Engineer: The surface this antibody Fv covers is mostly strands, with an acidic stretch beside some valines and arginines. It belongs to a DUF2147 domain-containing protein from Hyphomicrobiales.

The target sequence is: MNRRTSFLLAFPLAAAPGLAEASELAGVWARGDGKARVLVEQCGDDLCATNVWVRPGTRNERVGDTLVMDVDPVGPSRYEGRARDVRRGLTYSMEISLDGAAMETRGCILGKLICRSANWTSLN

The starting Fv, numbered sequentially along each chain, is: VH: EVQLVQSGAEVKKPGASVKVSCKASGYTFTRYKMHWVRQAPGQGLEWIGYIRLSNGSITYRRKFQGRVTMTADTSTSTVYMELSSLRSEDTAVYYCARAGRGIYLRDYLEYWGQGTLVTVSS VL: DVQVTQSPSSLSASVGDRVTITCRSSQSVNRYGLPYLVSWYLHKPGKAPQLLIYETSNRASGVPDRFSGSGSGTDFTLTISSLQPEDFATYYCQQDYYGRFTFGQGTKVEIK

In silico complex, binder last:
């Protein structure tokens, strides 16, 4: 086993700078439509959501697809910022809220005229 | 108008520490990263690290790990960089610089302080 | 892991000349599939560095249109279409690698 499993166990909320802000968003999440599972982990000074599983037959989505999230806390369990879809080259505004093992994400373009939301469940 | 005003020049002996300040004005202090860059005489620009003021996270260039400490005081909109165990090769002009970030989510150093000369000599 | 090589180290030019400076990265994408982009800075002795170009091709506010940036993959270029007296300076490229910065070694543009 590589050391990535060990770093998750070694980084409680009181750990080194940067690890506290990522702890509740980090982990494996299943999208509510059943089509994808992502691993959220720190990547540089951002968070990356990488598809680790895509339901067979799903078009327009692949294992390895990565969303880079430049988000900051704006309240208890609430985050805002920008996200970039690496493969599609699209950057959009991002809002994230957590409620226990549930996460809701809302991405918008054109000054929030066009938005999409997704619900996620923690698999940890 | 964004301004970054740094503390004045310092002369230090080897083994001492120096703490340089950078007071920011003209923008929302906690929304941006602050980087530190130095230039030794006759040398190029050398990146030291940054503090992300929105969440307090810090990244140092590996060569400075263990000798550099970055802190901030949000009540005065001031960042600090402290470099310990000084050597003669740490003689340099030290700059703070506020990062911008474009649509590709890559950082660039948009606004710079005036620089602080730190001289390390016996 | 990522190395940035800037060339030339220095050049001599006259006012009105077209100047080209290159910056080469050892890798075209980081481990997350993001392409490397460069920023370019102008630096004169006794003054703070000045941002010229960000994200490879965007001019910073107030930068004259004689400055342009281009490139992709591993190869990036700063072009000054008609050199002016105030442009004699040292130029640096900079990459962002996993949140860490790397500067090129600099290119000094001198009066011929």
């Amino acid at each position: 086993m590589n050391r990535r499993t060990s770093f998750l166990l070694a980084f409680p909320l009181a750990a080194a700078p940067g690890l506290a802000e990522a702890s509740e968003l980090a982990g494996v999440w299943a999208r509510g439509d059943g089509k994808a599972r992502v691993l959220v982990e720190q990547c540089g000074d951002d968070l990356c959501a990488t598809n680790v599983w895509v339901r067979p037959g799903t078009r327009n989505e692949r294992v390895g697809d990565t969303l880079v999230m430049d988000v900051d806390p704006v309240g208890p369990s609430r985050y805002e910022g920008r996200a970039r879809d690496v493969r599609r080259g699209l950057t959009y505004s991002m809002e994230i809220s957590l409620d226990g093992a549930a996460m809701e994400t809302r991405g918008c373009i054109l000054g929030k005229l066009i938005c999409r939301s997704a619900n996620w469940t923690s698999l940890n | 108008e964004v301004q970054l005003v740094q503390s004045g020049a310092e002369v230090k002996k080897p083994g001492a520490s120096v703490k340089v300040s950078c007071k920011a004005s003209g923008y929302t202090f906690t929304r941006y990263k602050m980087h530190w860059v130095r230039q030794a005489p006759g040398q190029g620009l050398e990146w030291i690290g940054y503090i992300r003021l929105s969440n307090g996270s810090i990244t140092y260039r590996r060569k400075f790990q263990g000798r550099v400490t970055m802190t901030a005081d949000t009540s005065t909109s001031t960042v600090y960089m402290e470099l310990s165990s000084l050597r003669s090769e740490d003689t340099a002009v030290y700059y703070c610089a506020r990062a911008g970030r474009g649509i590709y989510l890559r950082d660039y150093l948009e606004y710079w302080g005036q620089g602080t000369l730190v001289t390390v000599s016996s | 892991d990522v190395q940035v090589t800037q060339s030339p180290s220095s050049l001599s030019a006259s006012v009105g000349d077209r100047v080209t400076i290159t910056c080469r990265s050892s890798q075209s994408v980081n481990r997350y599939g993001l392409p490397y982009l460069v920023s370019w800075y102008l630096h004169k002795p006794g003054k703070a560095p000045q941002l010229l170009i960000y994200e490879t091709s965007n001019r910073a506010s107030g930068v004259p249109d004689r400055f342009s940036g281009s490139g992709s993959g591993t190869d990036f270029t700063l072009t000054i279409s008609s050199l002016q007296p105030e442009d004699f300076a040292t130029y640096y490229c900079q990459q962002d690698y996993y949140g860490r910065f790397t500067f090129g070694q600099g290119t000094k543009v001198e009066i011929k």

Analyst: Every structure and binding effect here comes from prediction, so each is a plausible estimate and none is a measurement.

Engineer: What happens with lysine in place of heavy-chain Arg101 and proline in place of light-chain Val38?

Analyst: Predicted binding is essentially unchanged, so the starting design remains the incumbent, our best so far. The pose shifts, but lysine keeps arginine's salt bridges to target Asp46 and Asp70 and its backbone hydrogen bond to target Arg82. Neither residue at light-chain position 38 makes steady contact.

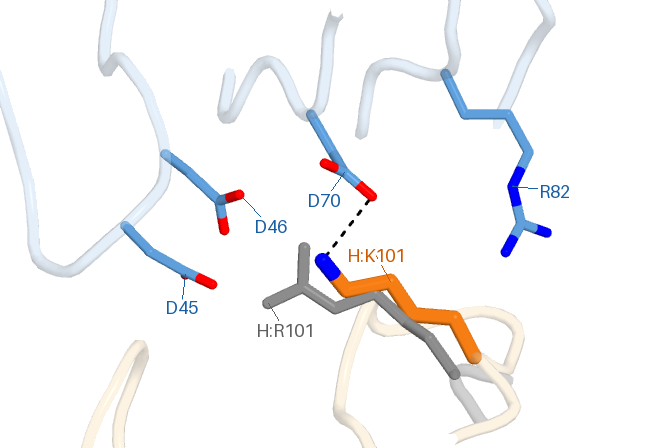
Lysine in place of heavy-chain Arg101, with the old side chain gray, the new one orange, and target Asp45, Asp46, Asp70 and Arg82 blue. Each close-up shows one of several predicted models, with close polar atoms joined by dashes; only those that persist from model to model count as bonds in the text.

Engineer: And glutamine in place of heavy-chain Arg52?

Analyst: That mutant is expected to be a far weaker binder. Arginine forms salt bridges with target Asp46, Asp70 and Asp72 and hydrogen-bonds to the Asp45 backbone. With glutamine, no reliable binding arrangement emerges, probably because a shorter, neutral side chain cannot satisfy this acidic cluster.

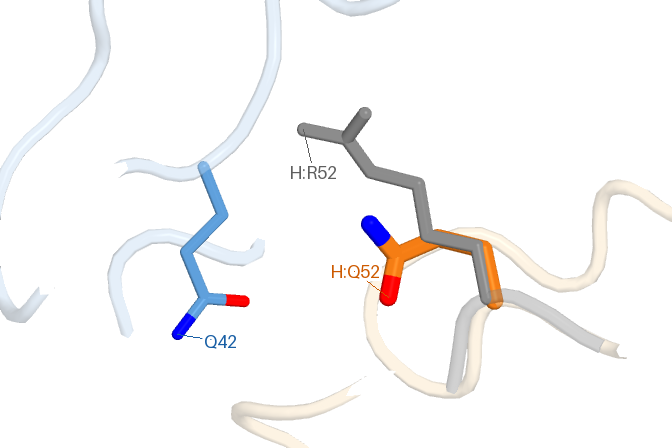
Glutamine in place of heavy-chain Arg52, with target Gln42 and the old binder overlaid on the new pose.

Engineer: What about isoleucine in place of light-chain Leu34?

Analyst: This is computed to be favorable and gives a new incumbent. Both side chains rest against target Val68 and Val86, so the local contacts don't explain the gain. The pose shifts, however: heavy-chain Ser57 gains a hydrogen bond to target Asp45, and heavy-chain Asp107 no longer sits near that like charge. Either change may help.

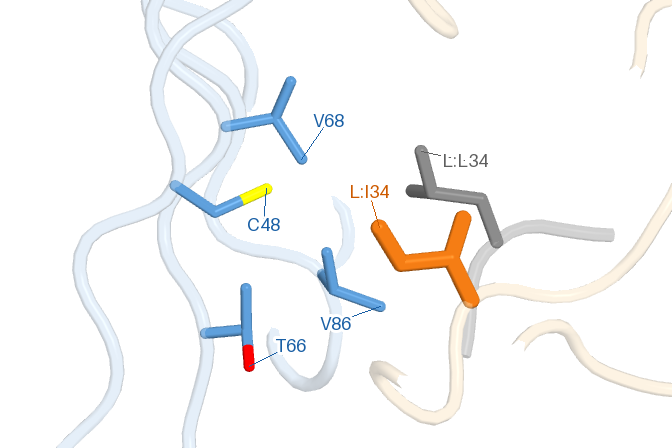
Isoleucine in place of light-chain Leu34, with target Cys48, Thr66, Val68 and Val86.

Engineer: Suppose the heavy chain has asparagine in place of Ser54 and tryptophan in place of Gly102?

Analyst: The pair is computed to be highly unfavorable. In the incumbent, serine hydrogen-bonds to target Asp72, and glycine's backbone to target Arg82. The mutant cannot be placed with confidence. Tryptophan may crowd that close backbone approach, but either mutation could be responsible.

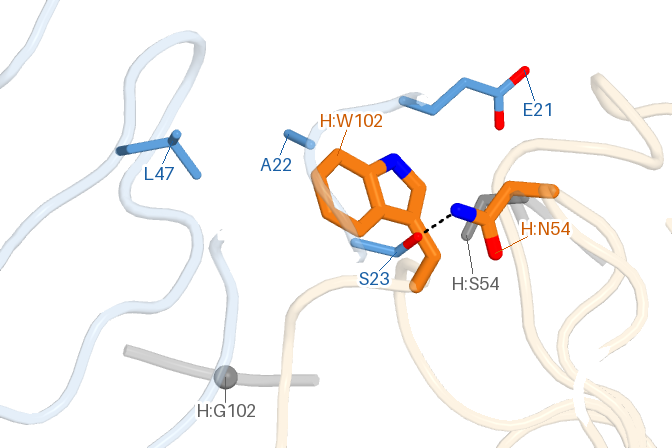
Asparagine in place of heavy-chain Ser54 and tryptophan in place of Gly102, with target Glu21, Ala22, Ser23 and Leu47, old binder overlaid.

Engineer: How about asparagine in place of heavy-chain Arg52, plus aspartate in place of heavy-chain Ile103?

Analyst: A much weaker binder is expected. Arginine pairs with target Asp45, Asp70 and Asp72 in the incumbent, while isoleucine's backbone hydrogen-bonds to target Arg84 and Thr91. The mutant has no dependable pose. Removing a positive charge and adding a negative one plausibly suits this acidic site poorly.

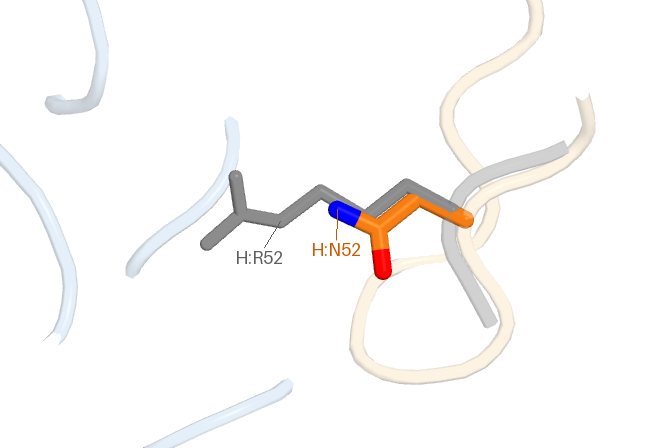
Asparagine in place of heavy-chain Arg52, old binder overlaid, with no target residue near enough to draw.

Engineer: What does tryptophan in place of heavy-chain Lys33 do?

Analyst: It is computed to be strongly unfavorable. Lysine forms a salt bridge with Asp45 in a target loop. Tryptophan brings bulk without charge, which may be why the docking becomes uncertain.

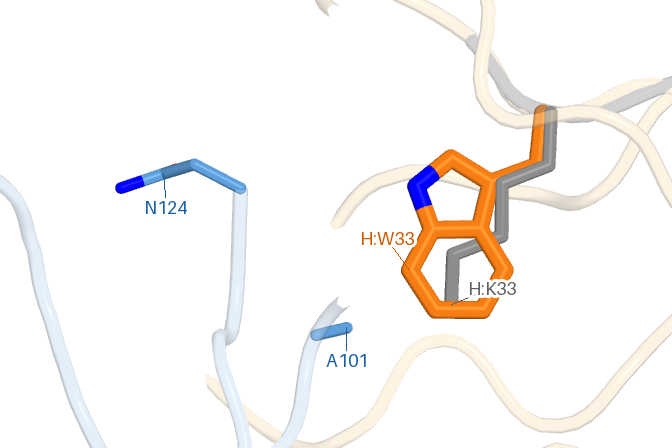
Tryptophan in place of heavy-chain Lys33, with target Ala101 and Asn124, old binder overlaid.

Engineer: And lysine in place of heavy-chain Arg101, with phenylalanine in place of heavy-chain Leu105?

Analyst: This mutant is expected to be a far weaker binder. Arginine bridges target Asp46 and Asp70, and leucine nestles among target Val68, Arg82, Ala83 and Arg84. No trustworthy pose remains after the change. Since lysine is tolerated in the earlier pairing, the larger, rigid ring is the likelier cause, though it is not isolated.

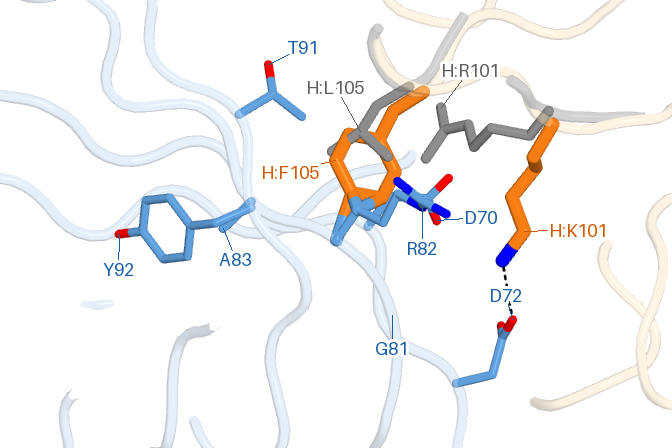
Lysine in place of heavy-chain Arg101 and phenylalanine in place of Leu105, with target Asp70, Asp72, Arg82 and Ala83, old binder overlaid.

Engineer: How does tyrosine in place of heavy-chain Arg52 fare?

Analyst: The mutation is computed to be very unfavorable, leaving no convincing complex. Tyrosine is large and can hydrogen-bond, but cannot replace arginine's salt bridges to the target aspartates. Like glutamine and asparagine it is neutral, which suggests that charge matters here.

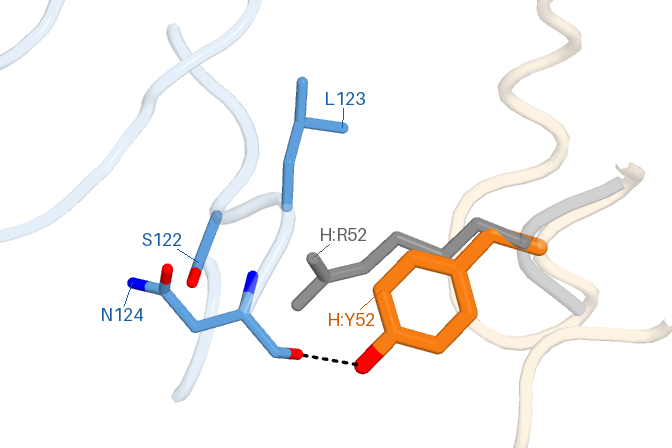
Tyrosine in place of heavy-chain Arg52, with target Ser122, Leu123 and Asn124, old binder overlaid.

Engineer: What about asparagine in place of heavy-chain Tyr50 and proline in place of heavy-chain Gly102?

Analyst: Together they are expected to make a much weaker binder. Tyrosine lies against target Asp45 and hydrogen-bonds to it, while glycine's backbone bonds to target Arg82. The mutant's placement is unresolved. Asparagine may fall short, and proline restricts the backbone and lacks an amide hydrogen, but their effects cannot be separated.

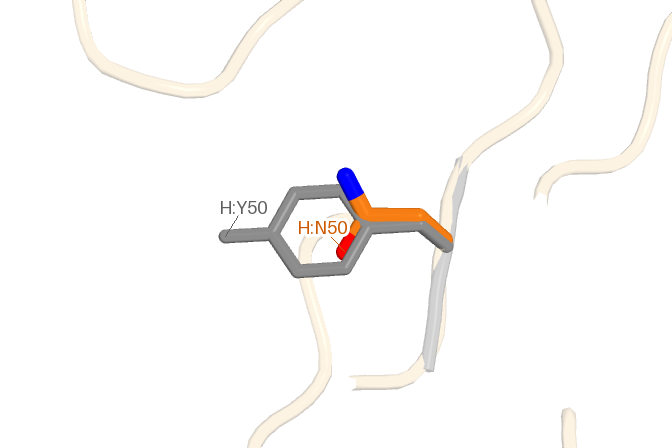
Asparagine in place of heavy-chain Tyr50, old binder overlaid, with no target residue within drawing range.

Engineer: And histidine in place of light-chain Tyr98?

Analyst: A stronger binder is expected, and it becomes the incumbent. Tyrosine rests only on target Gly44. Histidine contacts target Cys43, Gly44 and Val68, hydrogen-bonds to Asp46, and makes a backbone-to-backbone hydrogen bond with Asp45. The smaller polar ring seems to let the loops fit more closely.

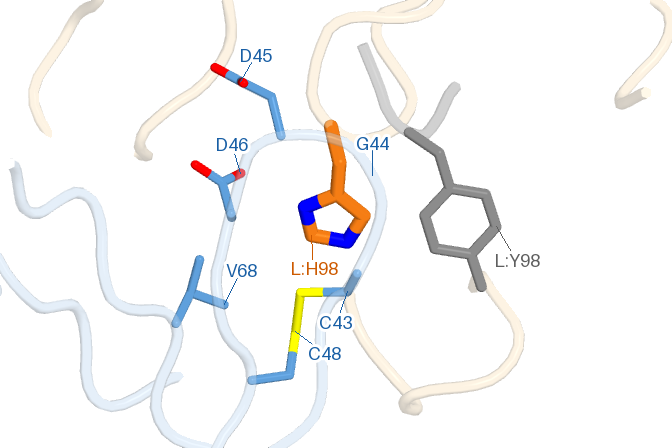
Histidine in place of light-chain Tyr98, with target Cys43, Gly44, Asp45, Asp46 and Val68.

Engineer: What if lysine in place of heavy-chain Arg101 comes with methionine in place of heavy-chain Leu105?

Analyst: That combination is computed to be strongly unfavorable. Without a credible pose, neither arginine's salt bridges nor leucine's packing around target Val68 and Ala83 has a clear replacement. Methionine is hydrophobic and flexible, so leucine's branched shape may matter, although lysine could share the blame.

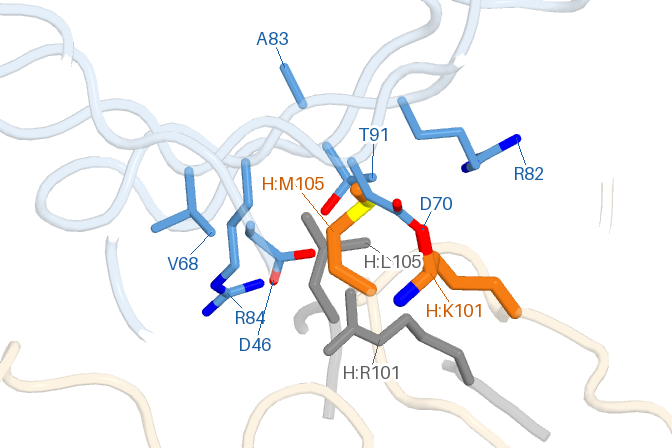
Lysine in place of heavy-chain Arg101 and methionine in place of Leu105, with target Asp46, Val68, Asp70, Arg82 and Arg84.

Engineer: And phenylalanine in place of heavy-chain Arg101, alone?

Analyst: It is expected to be a far weaker binder. A nonpolar ring cannot pair with target Asp46 and Asp70 as arginine and lysine can, which probably explains why the Fv finds no settled position.

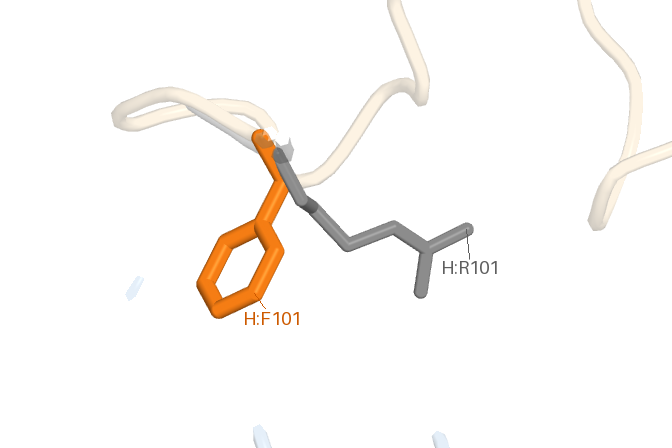
Phenylalanine in place of heavy-chain Arg101, old binder overlaid, with no target residue close enough to show.

Engineer: In the light chain, what about tyrosine in place of Ile34 and valine in place of Pro35?

Analyst: These are computed to be highly unfavorable together. Isoleucine covers target Val68 and Val86, and proline just grazes Val86. The mutant's pose is unreliable. Tyrosine may be too large for that patch, or losing proline may reshape the binder's loop.

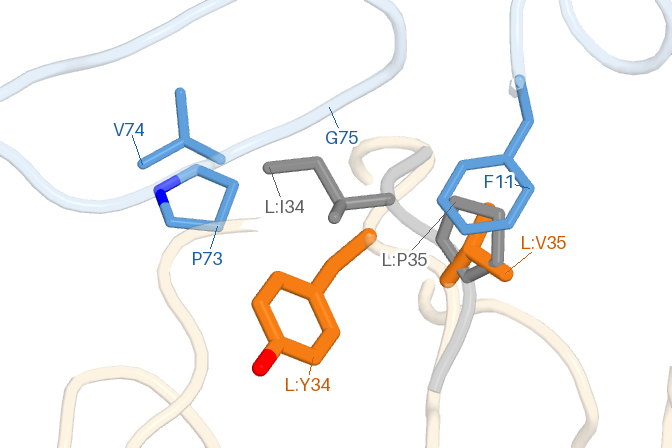
Tyrosine in place of light-chain Ile34 and valine in place of Pro35, with target Phe11, Pro73, Val74 and Gly75, old binder overlaid.

Engineer: What comes of serine in place of light-chain Tyr32?

Analyst: The result is expected to be a much weaker binder. Tyrosine lies across target Glu41, Cys43 and Cys48 and hydrogen-bonds to the Gln42 backbone, whereas serine merely brushes target Cys48, Thr66 and Val86. Contacts at target Asp45 also rearrange: heavy-chain Arg52 loses its salt bridge there, heavy-chain Arg101 gains one, and the like-charged heavy-chain Asp107 comes close. The ring probably both supplies packing and steadies the wider interface.

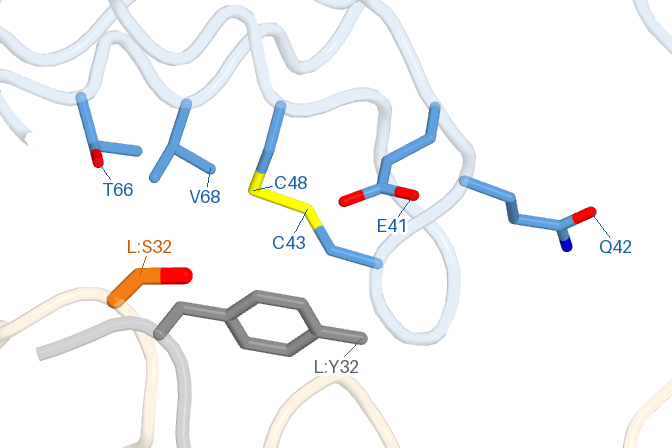
Serine in place of light-chain Tyr32, with target Glu41, Gln42, Cys43, Cys48 and Thr66.

Engineer: How about threonine in place of heavy-chain Asn55 and asparagine in place of heavy-chain Tyr104?

Analyst: The pair is computed to be favorable, and both mutations enter the incumbent. Threonine sits against target Pro73, where the old asparagine only skims target Asp72. Heavy-chain Asn104 keeps tyrosine's contact with target Arg84 and adds a hydrogen bond to it, an amide oxygen being a good acceptor for arginine. Either or both could supply the gain.

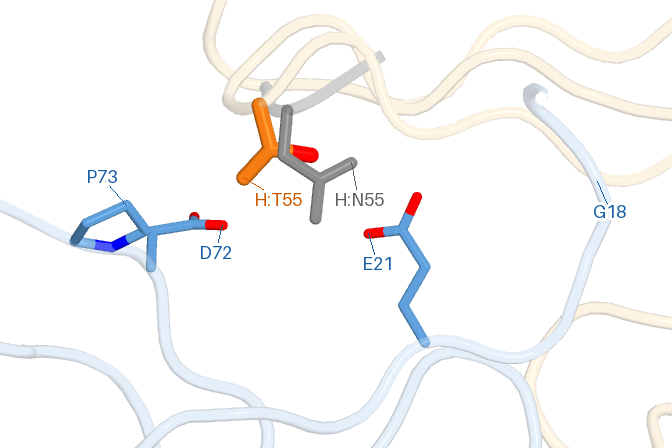
Threonine in place of heavy-chain Asn55, with target Gly18, Glu21, Asp72 and Pro73.

Engineer: And tyrosine in place of heavy-chain Ile58, with glutamine in place of light-chain His98?

Analyst: That is expected to be a weaker binder, so the incumbent stays. Isoleucine hardly reaches target Gly18, while tyrosine contacts target Pro17 and Gly18 and hydrogen-bonds to their backbones. Glutamine, though, loses histidine's packing and its bonds to target Asp45 and Asp46, only grazing Gly44 and Asp45. That loss may outweigh the added contacts.

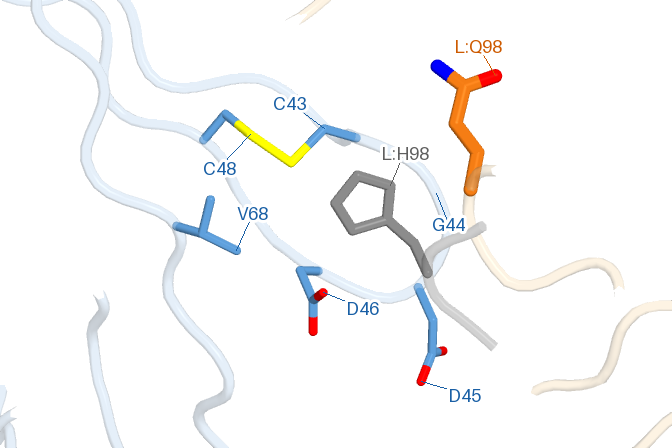
Glutamine in place of light-chain His98, with target Cys43, Gly44, Asp45 and Asp46.

Engineer: What about tyrosine back in place of light-chain His98?

Analyst: The reversal is computed to be unfavorable, and histidine is kept. Tyrosine still meets target Cys43 and Gly44 but lacks the hydrogen bonds to Asp45 and Asp46. Heavy-chain Tyr50 also loses its bond to target Asp45, although light-chain Tyr32 gains one to target Glu41. This supports the inference that histidine's polar fit matters.

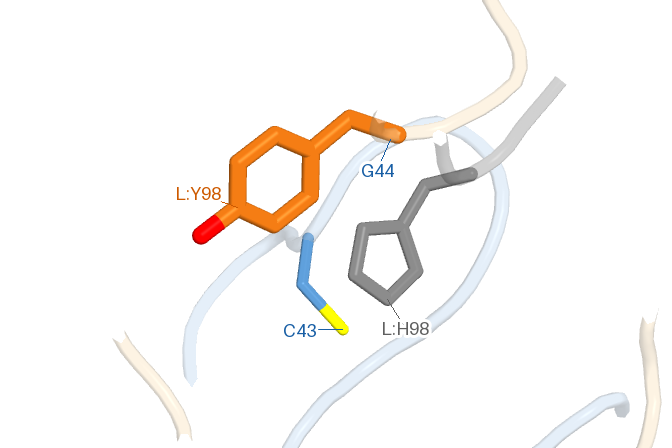
Tyrosine in place of light-chain His98, with target Cys43 and Gly44, old binder overlaid.

Engineer: Which design ranks best overall?

Analyst: The one carrying light-chain Ile34 and His98 with heavy-chain Thr55 and Asn104. It is expected to be a far stronger binder than the start, and its interface is predicted with confidence.

Its sequence is: VH: EVQLVQSGAEVKKPGASVKVSCKASGYTFTRYKMHWVRQAPGQGLEWIGYIRLSTGSITYRRKFQGRVTMTADTSTSTVYMELSSLRSEDTAVYYCARAGRGINLRDYLEYWGQGTLVTVSS VL: DVQVTQSPSSLSASVGDRVTITCRSSQSVNRYGIPYLVSWYLHKPGKAPQLLIYETSNRASGVPDRFSGSGSGTDFTLTISSLQPEDFATYYCQQDYHGRFTFGQGTKVEIK

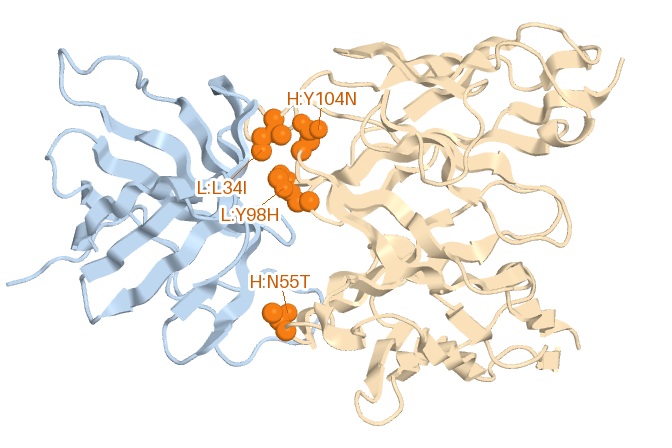
The whole final complex, with the target pale blue, the binder pale orange, and side chains that differ from the start as orange spheres.

Engineer: So what does this target want from a binder?

Analyst: The predictions favor positive charge facing target Asp45, Asp46, Asp70 and Asp72, supplied by heavy-chain Lys33, Arg52 and Arg101. In the light chain, they favor aromatic Tyr32 over the target cysteines, branched, hydrophobic Ile34 on the target valines, and His98 hydrogen-bonding to target Asp45 and Asp46.

Less certainly, because the evidence comes from paired mutations, they favor keeping heavy-chain Tyr50, Ser54 and Gly102 for hydrogen bonds and Leu105 for hydrophobic fit, with compact, polar Thr55 and Asn104 facing target Pro73 and Arg84.

They argue against neutralizing those basic residues, shrinking light-chain Tyr32 to serine, and probably putting large rings at heavy-chain positions 102 and 105 or light-chain position 34.